# Mutating a nanobody against a spider barrier-to-autointegration factor-like protein

A tyrosine sits in a helix just beyond the target's N-terminal tail, offering a ring that can meet nonpolar side chains and a hydroxyl that can form hydrogen bonds. The target is a barrier-to-autointegration factor-like protein from Araneoidea, or possibly one domain of it, and the binder is a nanobody of 118 residues. All structures and binding outcomes here are computed predictions, not experimental observations.

Target sequence: MPKVSQKYLDFMNSPIGDKDIDSIPGINEAMSKKLVAQGYDKAWVLLGQFLVLKKNKNSFLVWMKEFCGATNYGASLCYQCLSEWCDMYI

Starting nanobody: QVQLVESGGGLVQPGGSLRLSCAASGFTFSKFPMIWVRQAPGKGPEWIAYIGRRGSTVRDDSTKGRFTISRDNAKNTLYLQMTSLKPEDTALYYCARFNLDEPGKFYRGPGTQVTVSS

In silico complex, binder last:
Amino acid sequence: MPKVSQKYLDFMNSPIGDKDIDSIPGINEAMSKKLVAQGYDKAWVLLGQFLVLKKNKNSFLVWMKEFCGATNYGASLCYQCLSEWCDMYI
Amino acid sequence: QVQLVESGGGLVQPGGSLRLSCAASGFTFSKFPMIWVRQAPGKGPEWIAYIGRRGSTVRDDSTKGRFTISRDNAKNTLYLQMTSLKPEDTALYYCARFNLDEPGKFYRGPGTQVTVSS
Repeated sequence: MPKVSQKYLDFMNSPIGDKDIDSIPGINEAMSKKLVAQGYDKAWVLLGQFLVLKKNKNSFLVWMKEFCGATNYGASLCYQCLSEWCDMYI
Repeated sequence: QVQLVESGGGLVQPGGSLRLSCAASGFTFSKFPMIWVRQAPGKGPEWIAYIGRRGSTVRDDSTKGRFTISRDNAKNTLYLQMTSLKPEDTALYYCARFNLDEPGKFYRGPGTQVTVSS
């Protein structure tokens, strides 16, 4: 399994494309399964949800915890990655 | 044209500290995230730390919190503070910026050598 820093840099290094949901830093296997089961199988789907929540940190963290059982660490890392990605590409 | 120039490397004893600098020019430094990478002889590149343009950071777990990335946007300079250095930290350290015109590629500097030996 790649290191957290490597996964983060790999995600930031390219357009989102058709990357799987588990390519997003902070998404562990348990979270990925819950997300996929609810149709969130691609990174761009979760990006869409992040944008619907208007990139609001607290709203996204609460949503992640409720929706897929995210840990505080995992949700925060995911938020940071999506926020930085949007700053660079959008 | 994008230029990145690292400095601050050298020979240091185990347990020592070094502060690496990366001077950036040829682009608006404050608008880009920056990264530190190291490469030991005979090994592939190893991503050390990432800092976003607003100062958020992600660090590689293998350094166990011994390395701190920071930036000074007013001076167009990226930093890596290294403490509790070990022989395994011996490597060429370079900074990098994403190449938005060629996703997957990076602009990088020539690097600064860090050697940890008694």

Numbering runs sequentially along each chain and follows no antibody scheme. Each step is compared with the reference, the best design so far. The first reference is the starting nanobody, which has no reliable placement on the target.

## Step 1: p.Thr57Ile, p.Asn99Asp and p.Lys105Gly

With p.Thr57Ile in CDR2 and p.Asn99Asp and p.Lys105Gly in CDR3, the binder is predicted to grip the target worse. Neither version docks convincingly, so no contact explains the loss, and no single mutation can be blamed.

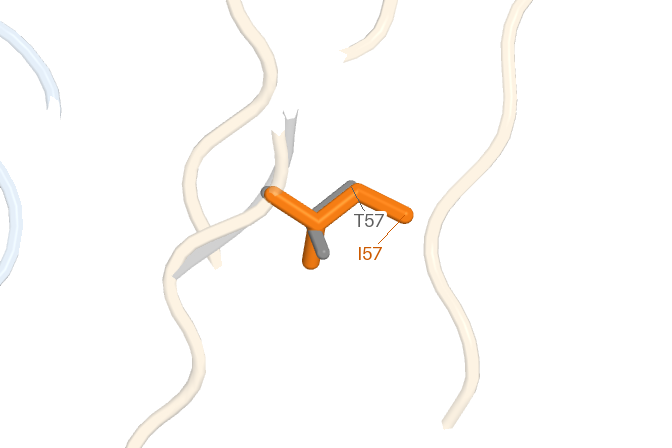
The p.Thr57Ile site with the old binder laid onto the new pose, old side chain gray and new orange; target residues, blue in other close-ups, are too distant to draw. The close-ups each come from a single predicted structure, whose polar contacts are dashed; the description keeps to bonds found in a majority of the models.

## Step 2: p.Ser56Tyr

The binder is changed by p.Ser56Tyr in CDR2, and what follows for predicted binding is about no net effect. The new ring lies against target Tyr8, Gln80 and Glu84, but these contacts bring no clear advantage, so the reference keeps its serine.

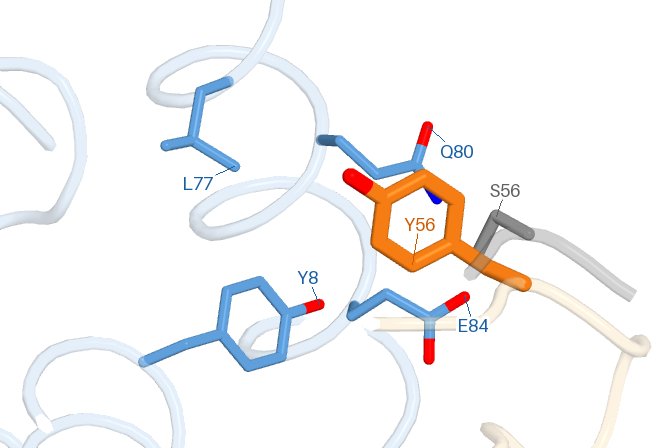
Binder p.Ser56Tyr with target Tyr8, Leu77, Gln80 and Glu84.

## Step 3: p.Gly104Lys

Summary for p.Gly104Lys in CDR3: a predicted setback. Neither design has a dependable pose. Glycine permits backbone shapes that lysine adopts less easily, so the mutation may restrict the loop.

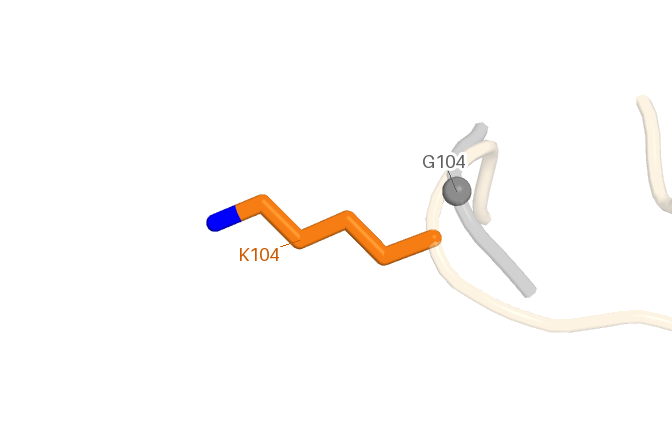
The p.Gly104Lys site, old binder laid onto the new pose, with no target residue near enough to draw.

## Step 4: p.Phe106Leu

If p.Phe106Leu is made in CDR3, the binder is expected to bind worse. Leucine stays hydrophobic but gives up the flat aromatic ring. With the placement still uncertain, the loss cannot be traced to a target contact.

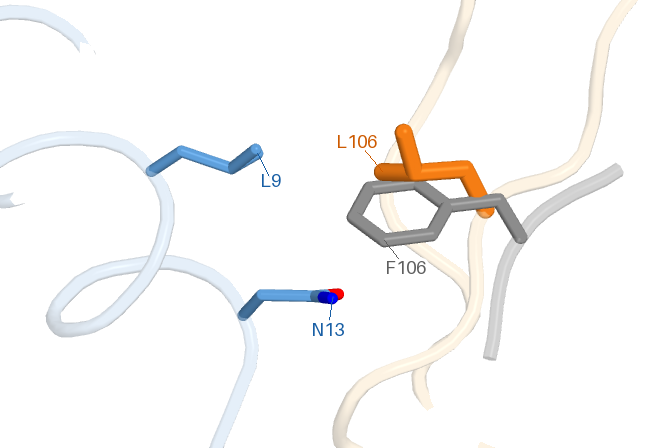
Binder p.Phe106Leu with target Leu9 and Asn13.

## Step 5: p.Phe98Met

The mutation p.Phe98Met in CDR3 is expected to leave affinity roughly intact. A flexible nonpolar chain replaces the ring without settling how the binder sits, and the mutation is not carried forward.

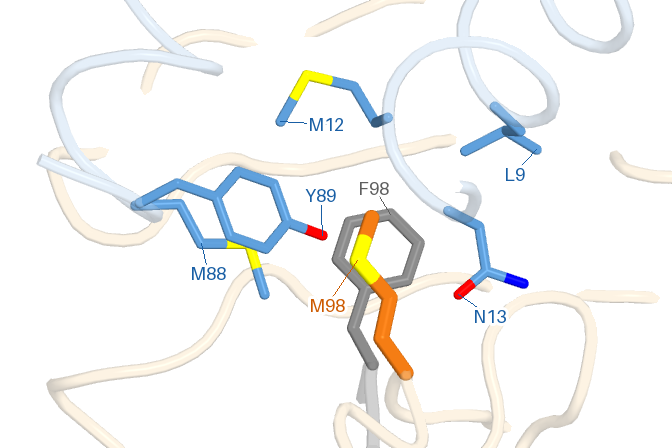
Binder p.Phe98Met with target Leu9, Met12, Asn13, Met88 and Tyr89.

## Step 6: p.Val58Asn, p.Gly104Tyr and p.Phe106Tyr

With p.Val58Asn in CDR2 and p.Gly104Tyr and p.Phe106Tyr in CDR3, the modelled grip weakens. No trustworthy contacts emerge. Losing the glycine could contribute, as in step 3, but its share cannot be separated from the others.

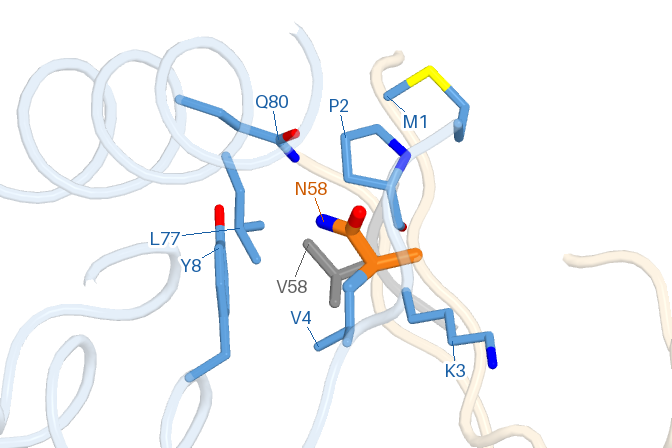
Binder p.Val58Asn with target Met1 to Val4, Tyr8, Leu77 and Gln80.

## Step 7: p.Phe106Ile

The binder is changed by p.Phe106Ile, and the predicted consequence is impaired binding. The pose remains unresolved. Both isoleucine and leucine fall short at this CDR3 position, suggesting that hydrophobicity alone does not replace phenylalanine.

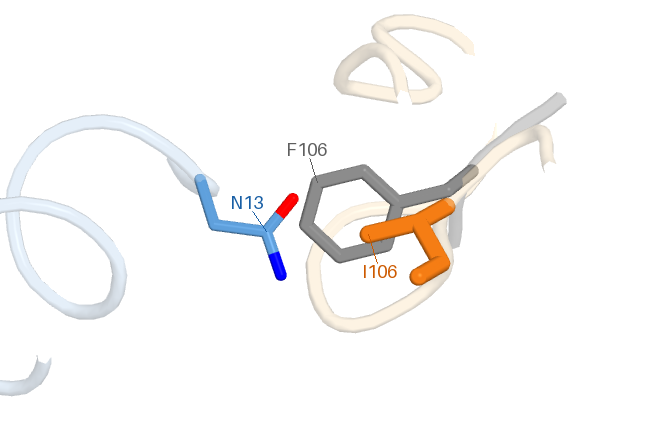
Binder p.Phe106Ile with target Asn13.

## Step 8: p.Thr57His

Summary for p.Thr57His in CDR2: a computed setback. An imidazole ring replaces a small, branched side chain, and neither design is placed firmly enough for contacts to say why that hurts. The starting nanobody remains the reference.

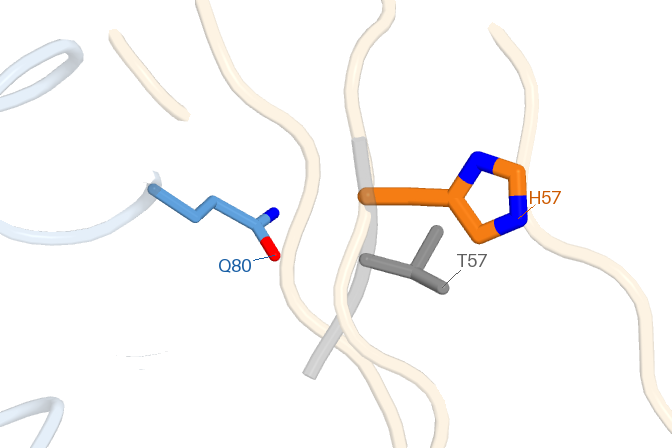
Binder p.Thr57His with target Gln80.

## Step 9: p.Val58Leu, p.Arg59Trp and p.Lys105Ser

If p.Val58Leu, p.Arg59Trp and p.Lys105Ser are made together, the binder is predicted to bind far better. It now takes a defined pose. In CDR2, Leu58 nestles against target Pro2, Lys3, Val4 and Tyr8, while Trp59 rests on target Met1 and forms backbone-to-backbone hydrogen bonds with Pro2 and Val4. In CDR3, the backbone of Ser105 hydrogen-bonds to target Asn13.

CDR2 thus appears to hold the target's tail like a neighboring strand, with nonpolar packing around it. This step alone cannot divide the credit, and all three mutations enter the new reference.

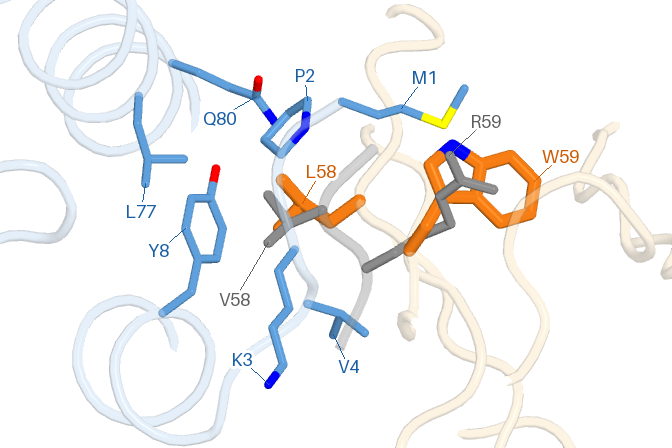
Binder p.Val58Leu and p.Arg59Trp with target Met1 to Val4, Tyr8, Leu77 and Gln80.

## Step 10: p.Leu58Val

The reversion p.Leu58Val in CDR2 is expected to lower affinity sharply. Leucine touches target Pro2, Lys3, Val4 and Tyr8, whereas with valine the whole placement becomes uncertain. This isolates Leu58 as necessary to the previous gain, though it may not be sufficient. Valine, one carbon smaller and branched closer to the backbone, probably fills the space poorly.

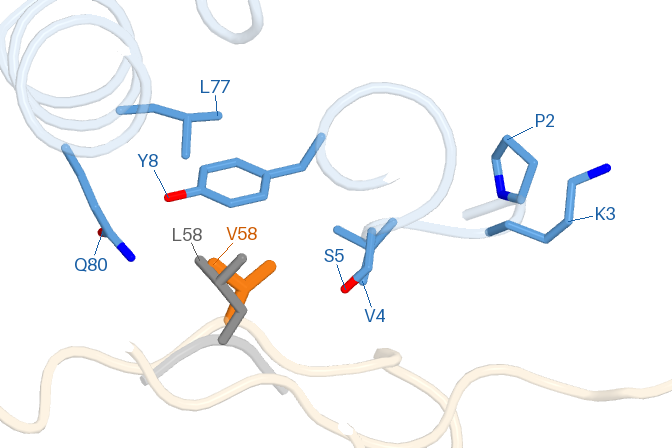
Binder p.Leu58Val with target Pro2 to Ser5, Tyr8, Leu77 and Gln80.

## Step 11: p.Phe98Tyr

With p.Phe98Tyr in CDR3, the binder is predicted to hold the target less well. Phe98 contacts target Leu9, Met12, Asn13 and Met88. Tyrosine keeps all but Leu9, and the hydrogen bond from binder Ser105 to target Asn13 also disappears. The added hydroxyl may fit badly in this largely nonpolar patch and shift the loop.

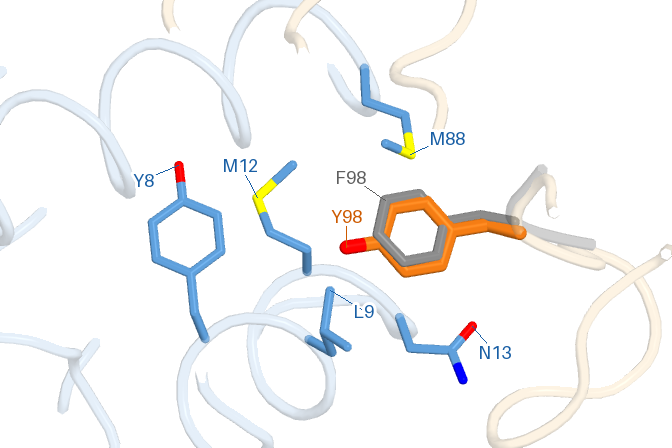
Binder p.Phe98Tyr with target Tyr8, Leu9, Met12, Asn13 and Met88.

## Step 12: p.Pro33Ile

The binder is changed by p.Pro33Ile in CDR1, and what follows is a large predicted impairment. Pro33 leans on target Met88, while the isoleucine variant has no settled pose. Both residues are nonpolar, so proline's compact shape or backbone constraint may be what counts.

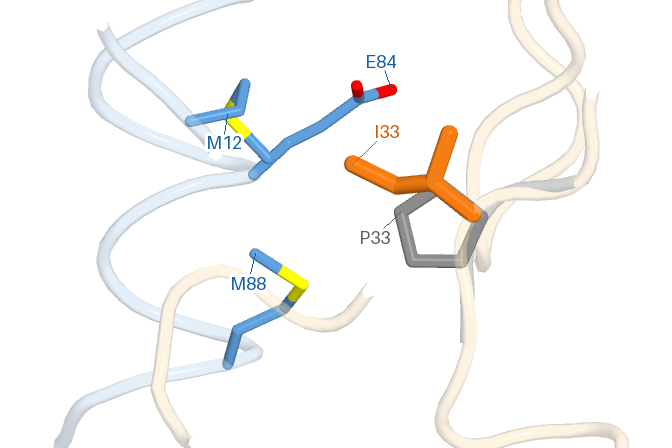
Binder p.Pro33Ile, the variant laid onto the earlier pose, with target Met12, Glu84 and Met88.

## Step 13: p.Ser56Tyr

Summary for p.Ser56Tyr on the current reference: a predicted improvement. Serine touches target Gln80 and hydrogen-bonds to Glu84. Tyrosine gives up that bond but lies against both residues and reaches target Pro2, and the broader packing plausibly outweighs the loss.

The mutation is carried forward. Its neutral result in step 2 shows that a substitution's value can depend on the rest of the binder.

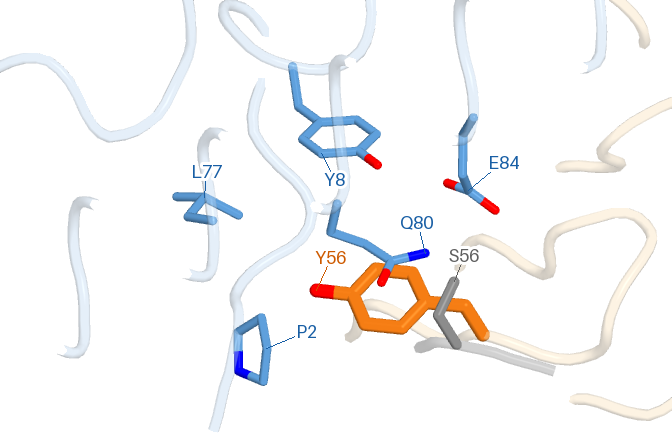
Binder p.Ser56Tyr with target Pro2, Tyr8, Leu77, Gln80 and Glu84.

## Step 14: p.Tyr56Ser, p.Trp59Asp and p.Phe98Tyr

If p.Tyr56Ser, p.Trp59Asp and p.Phe98Tyr are combined, the binder is expected to bind far worse. It no longer docks reliably. The changes at 56 and 98 each go in a direction already seen to be unfavorable. Aspartate at 59 also removes a ring resting on target Met1 and Pro2, but its own cost is not isolated.

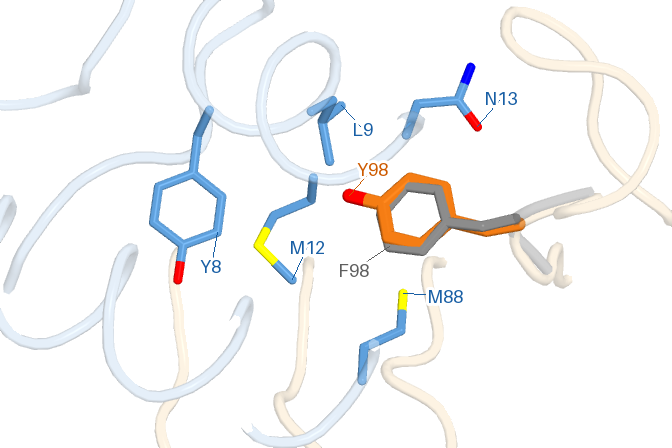
Binder p.Phe98Tyr in the combined variant, with target Tyr8, Leu9, Met12, Asn13 and Met88.

## Step 15: p.Glu102Lys

The mutation p.Glu102Lys in CDR3 is expected to raise affinity. Contacts do not explain this: neither side chain steadily touches the target, and binder Tyr50 even loses its packing against target Val4 and Glu84. The charge reversal might act through longer-range electrostatics or loop shape. Lys102 joins the reference.

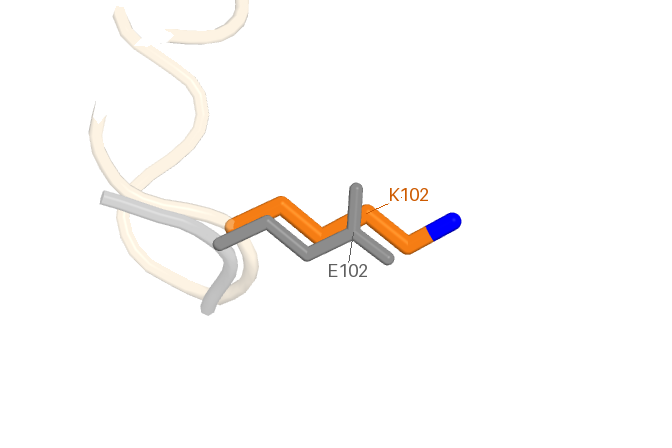
Binder p.Glu102Lys, with no target residue close enough to draw.

## Step 16: p.Phe106Ser

With p.Phe106Ser in CDR3, the modelled grip is far weaker. Phe106 only grazes target Asn13, yet serine leaves the binder without a credible pose. Together with the leucine and isoleucine results, this suggests that the ring supports the binder's own loop.

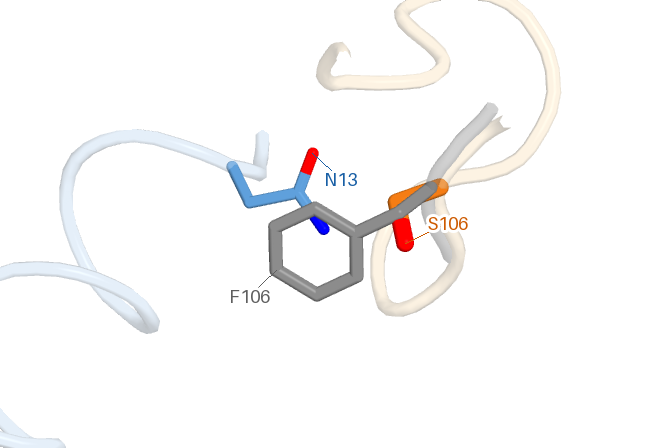
Binder p.Phe106Ser with target Asn13.

## Step 17: p.Leu58Tyr, p.Phe98Ile and p.Phe106Pro

The binder is changed by p.Leu58Tyr, p.Phe98Ile and p.Phe106Pro, and severe impairment is predicted. The defined pose is lost, including Leu58's fit against the target's tail and Phe98's against the patch around target Met12. Crowding by tyrosine, poorer filling by isoleucine or a kink from proline could each contribute.

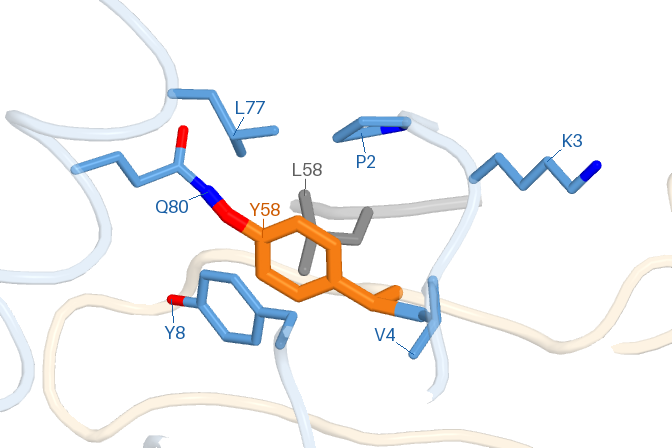
Binder p.Leu58Tyr with target Pro2, Lys3, Val4, Tyr8, Leu77 and Gln80.

## Step 18: p.Ser105Asp

Summary for p.Ser105Asp in CDR3: a large predicted setback. The backbone hydrogen bond to target Asn13 survives, so the contacts leave the loss unexplained. Negative charge may be unwelcome in this part of the loop, which would agree with step 15.

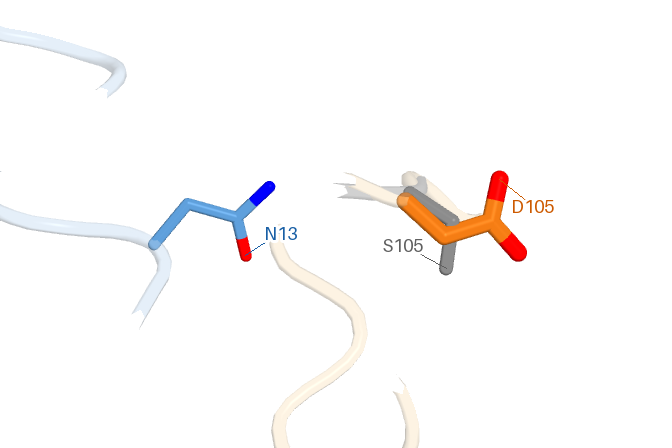
Binder p.Ser105Asp with target Asn13.

## The resulting design

The best design overall comes from step 15 and carries p.Ser56Tyr, p.Val58Leu, p.Arg59Trp, p.Glu102Lys and p.Lys105Ser. It is predicted to bind far better than the starting nanobody, with moderate confidence in the modelled interface.

Final nanobody: QVQLVESGGGLVQPGGSLRLSCAASGFTFSKFPMIWVRQAPGKGPEWIAYIGRRGYTLWDDSTKGRFTISRDNAKNTLYLQMTSLKPEDTALYYCARFNLDKPGSFYRGPGTQVTVSS

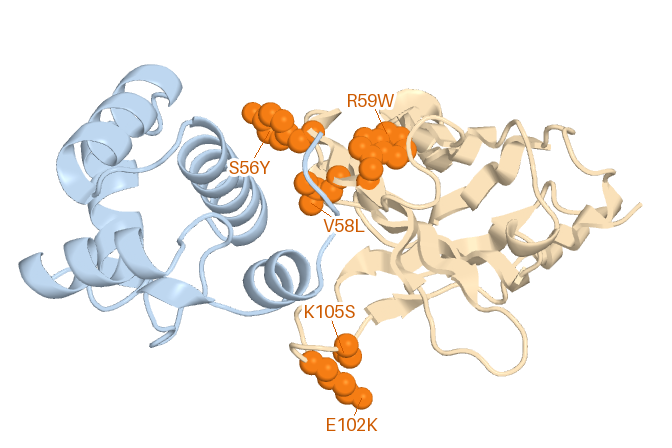
The whole final complex, target pale blue and binder pale orange, with side chains that differ from the start as orange spheres.

## What this target wants from a binder

The predictions favor a CDR2 that pairs with the target's N-terminal tail. Leucine at binder position 58, against the tail and target Tyr8, has the clearest support. Trp59 adds backbone pairing and covers target Met1, though it is never tested alone. With these in place, tyrosine is preferred to serine at 56, beside target Gln80 and Glu84.

On the target's helices, the models favor nonpolar packing: binder Phe98 against Leu9, Met12 and Met88, and binder Pro33 against Met88. Methionine at 98 is tolerated in the starting design but is untested in the defined pose. Further along CDR3, Gly104 and Ser105 present their backbones to target Asn13, while Lys102 and Phe106 seem to help indirectly.

Unmutated binder residues complete the modelled interface, so their preferences remain unknown. Among them, framework Trp47 meets target Val4, Gln6 and Leu9, Tyr50 hydrogen-bonds to target Glu84, Arg53 and Arg54 engage target Asp87, and Leu100 covers target Met88 and Tyr89.

In the binder, the predictions argue against valine at 58, isoleucine at 33, a ring hydroxyl at 98, acidic side chains at 102 or 105, and removal of the ring at 106. On evidence from the starting design alone, they also disfavor histidine at 57 and lysine at 104.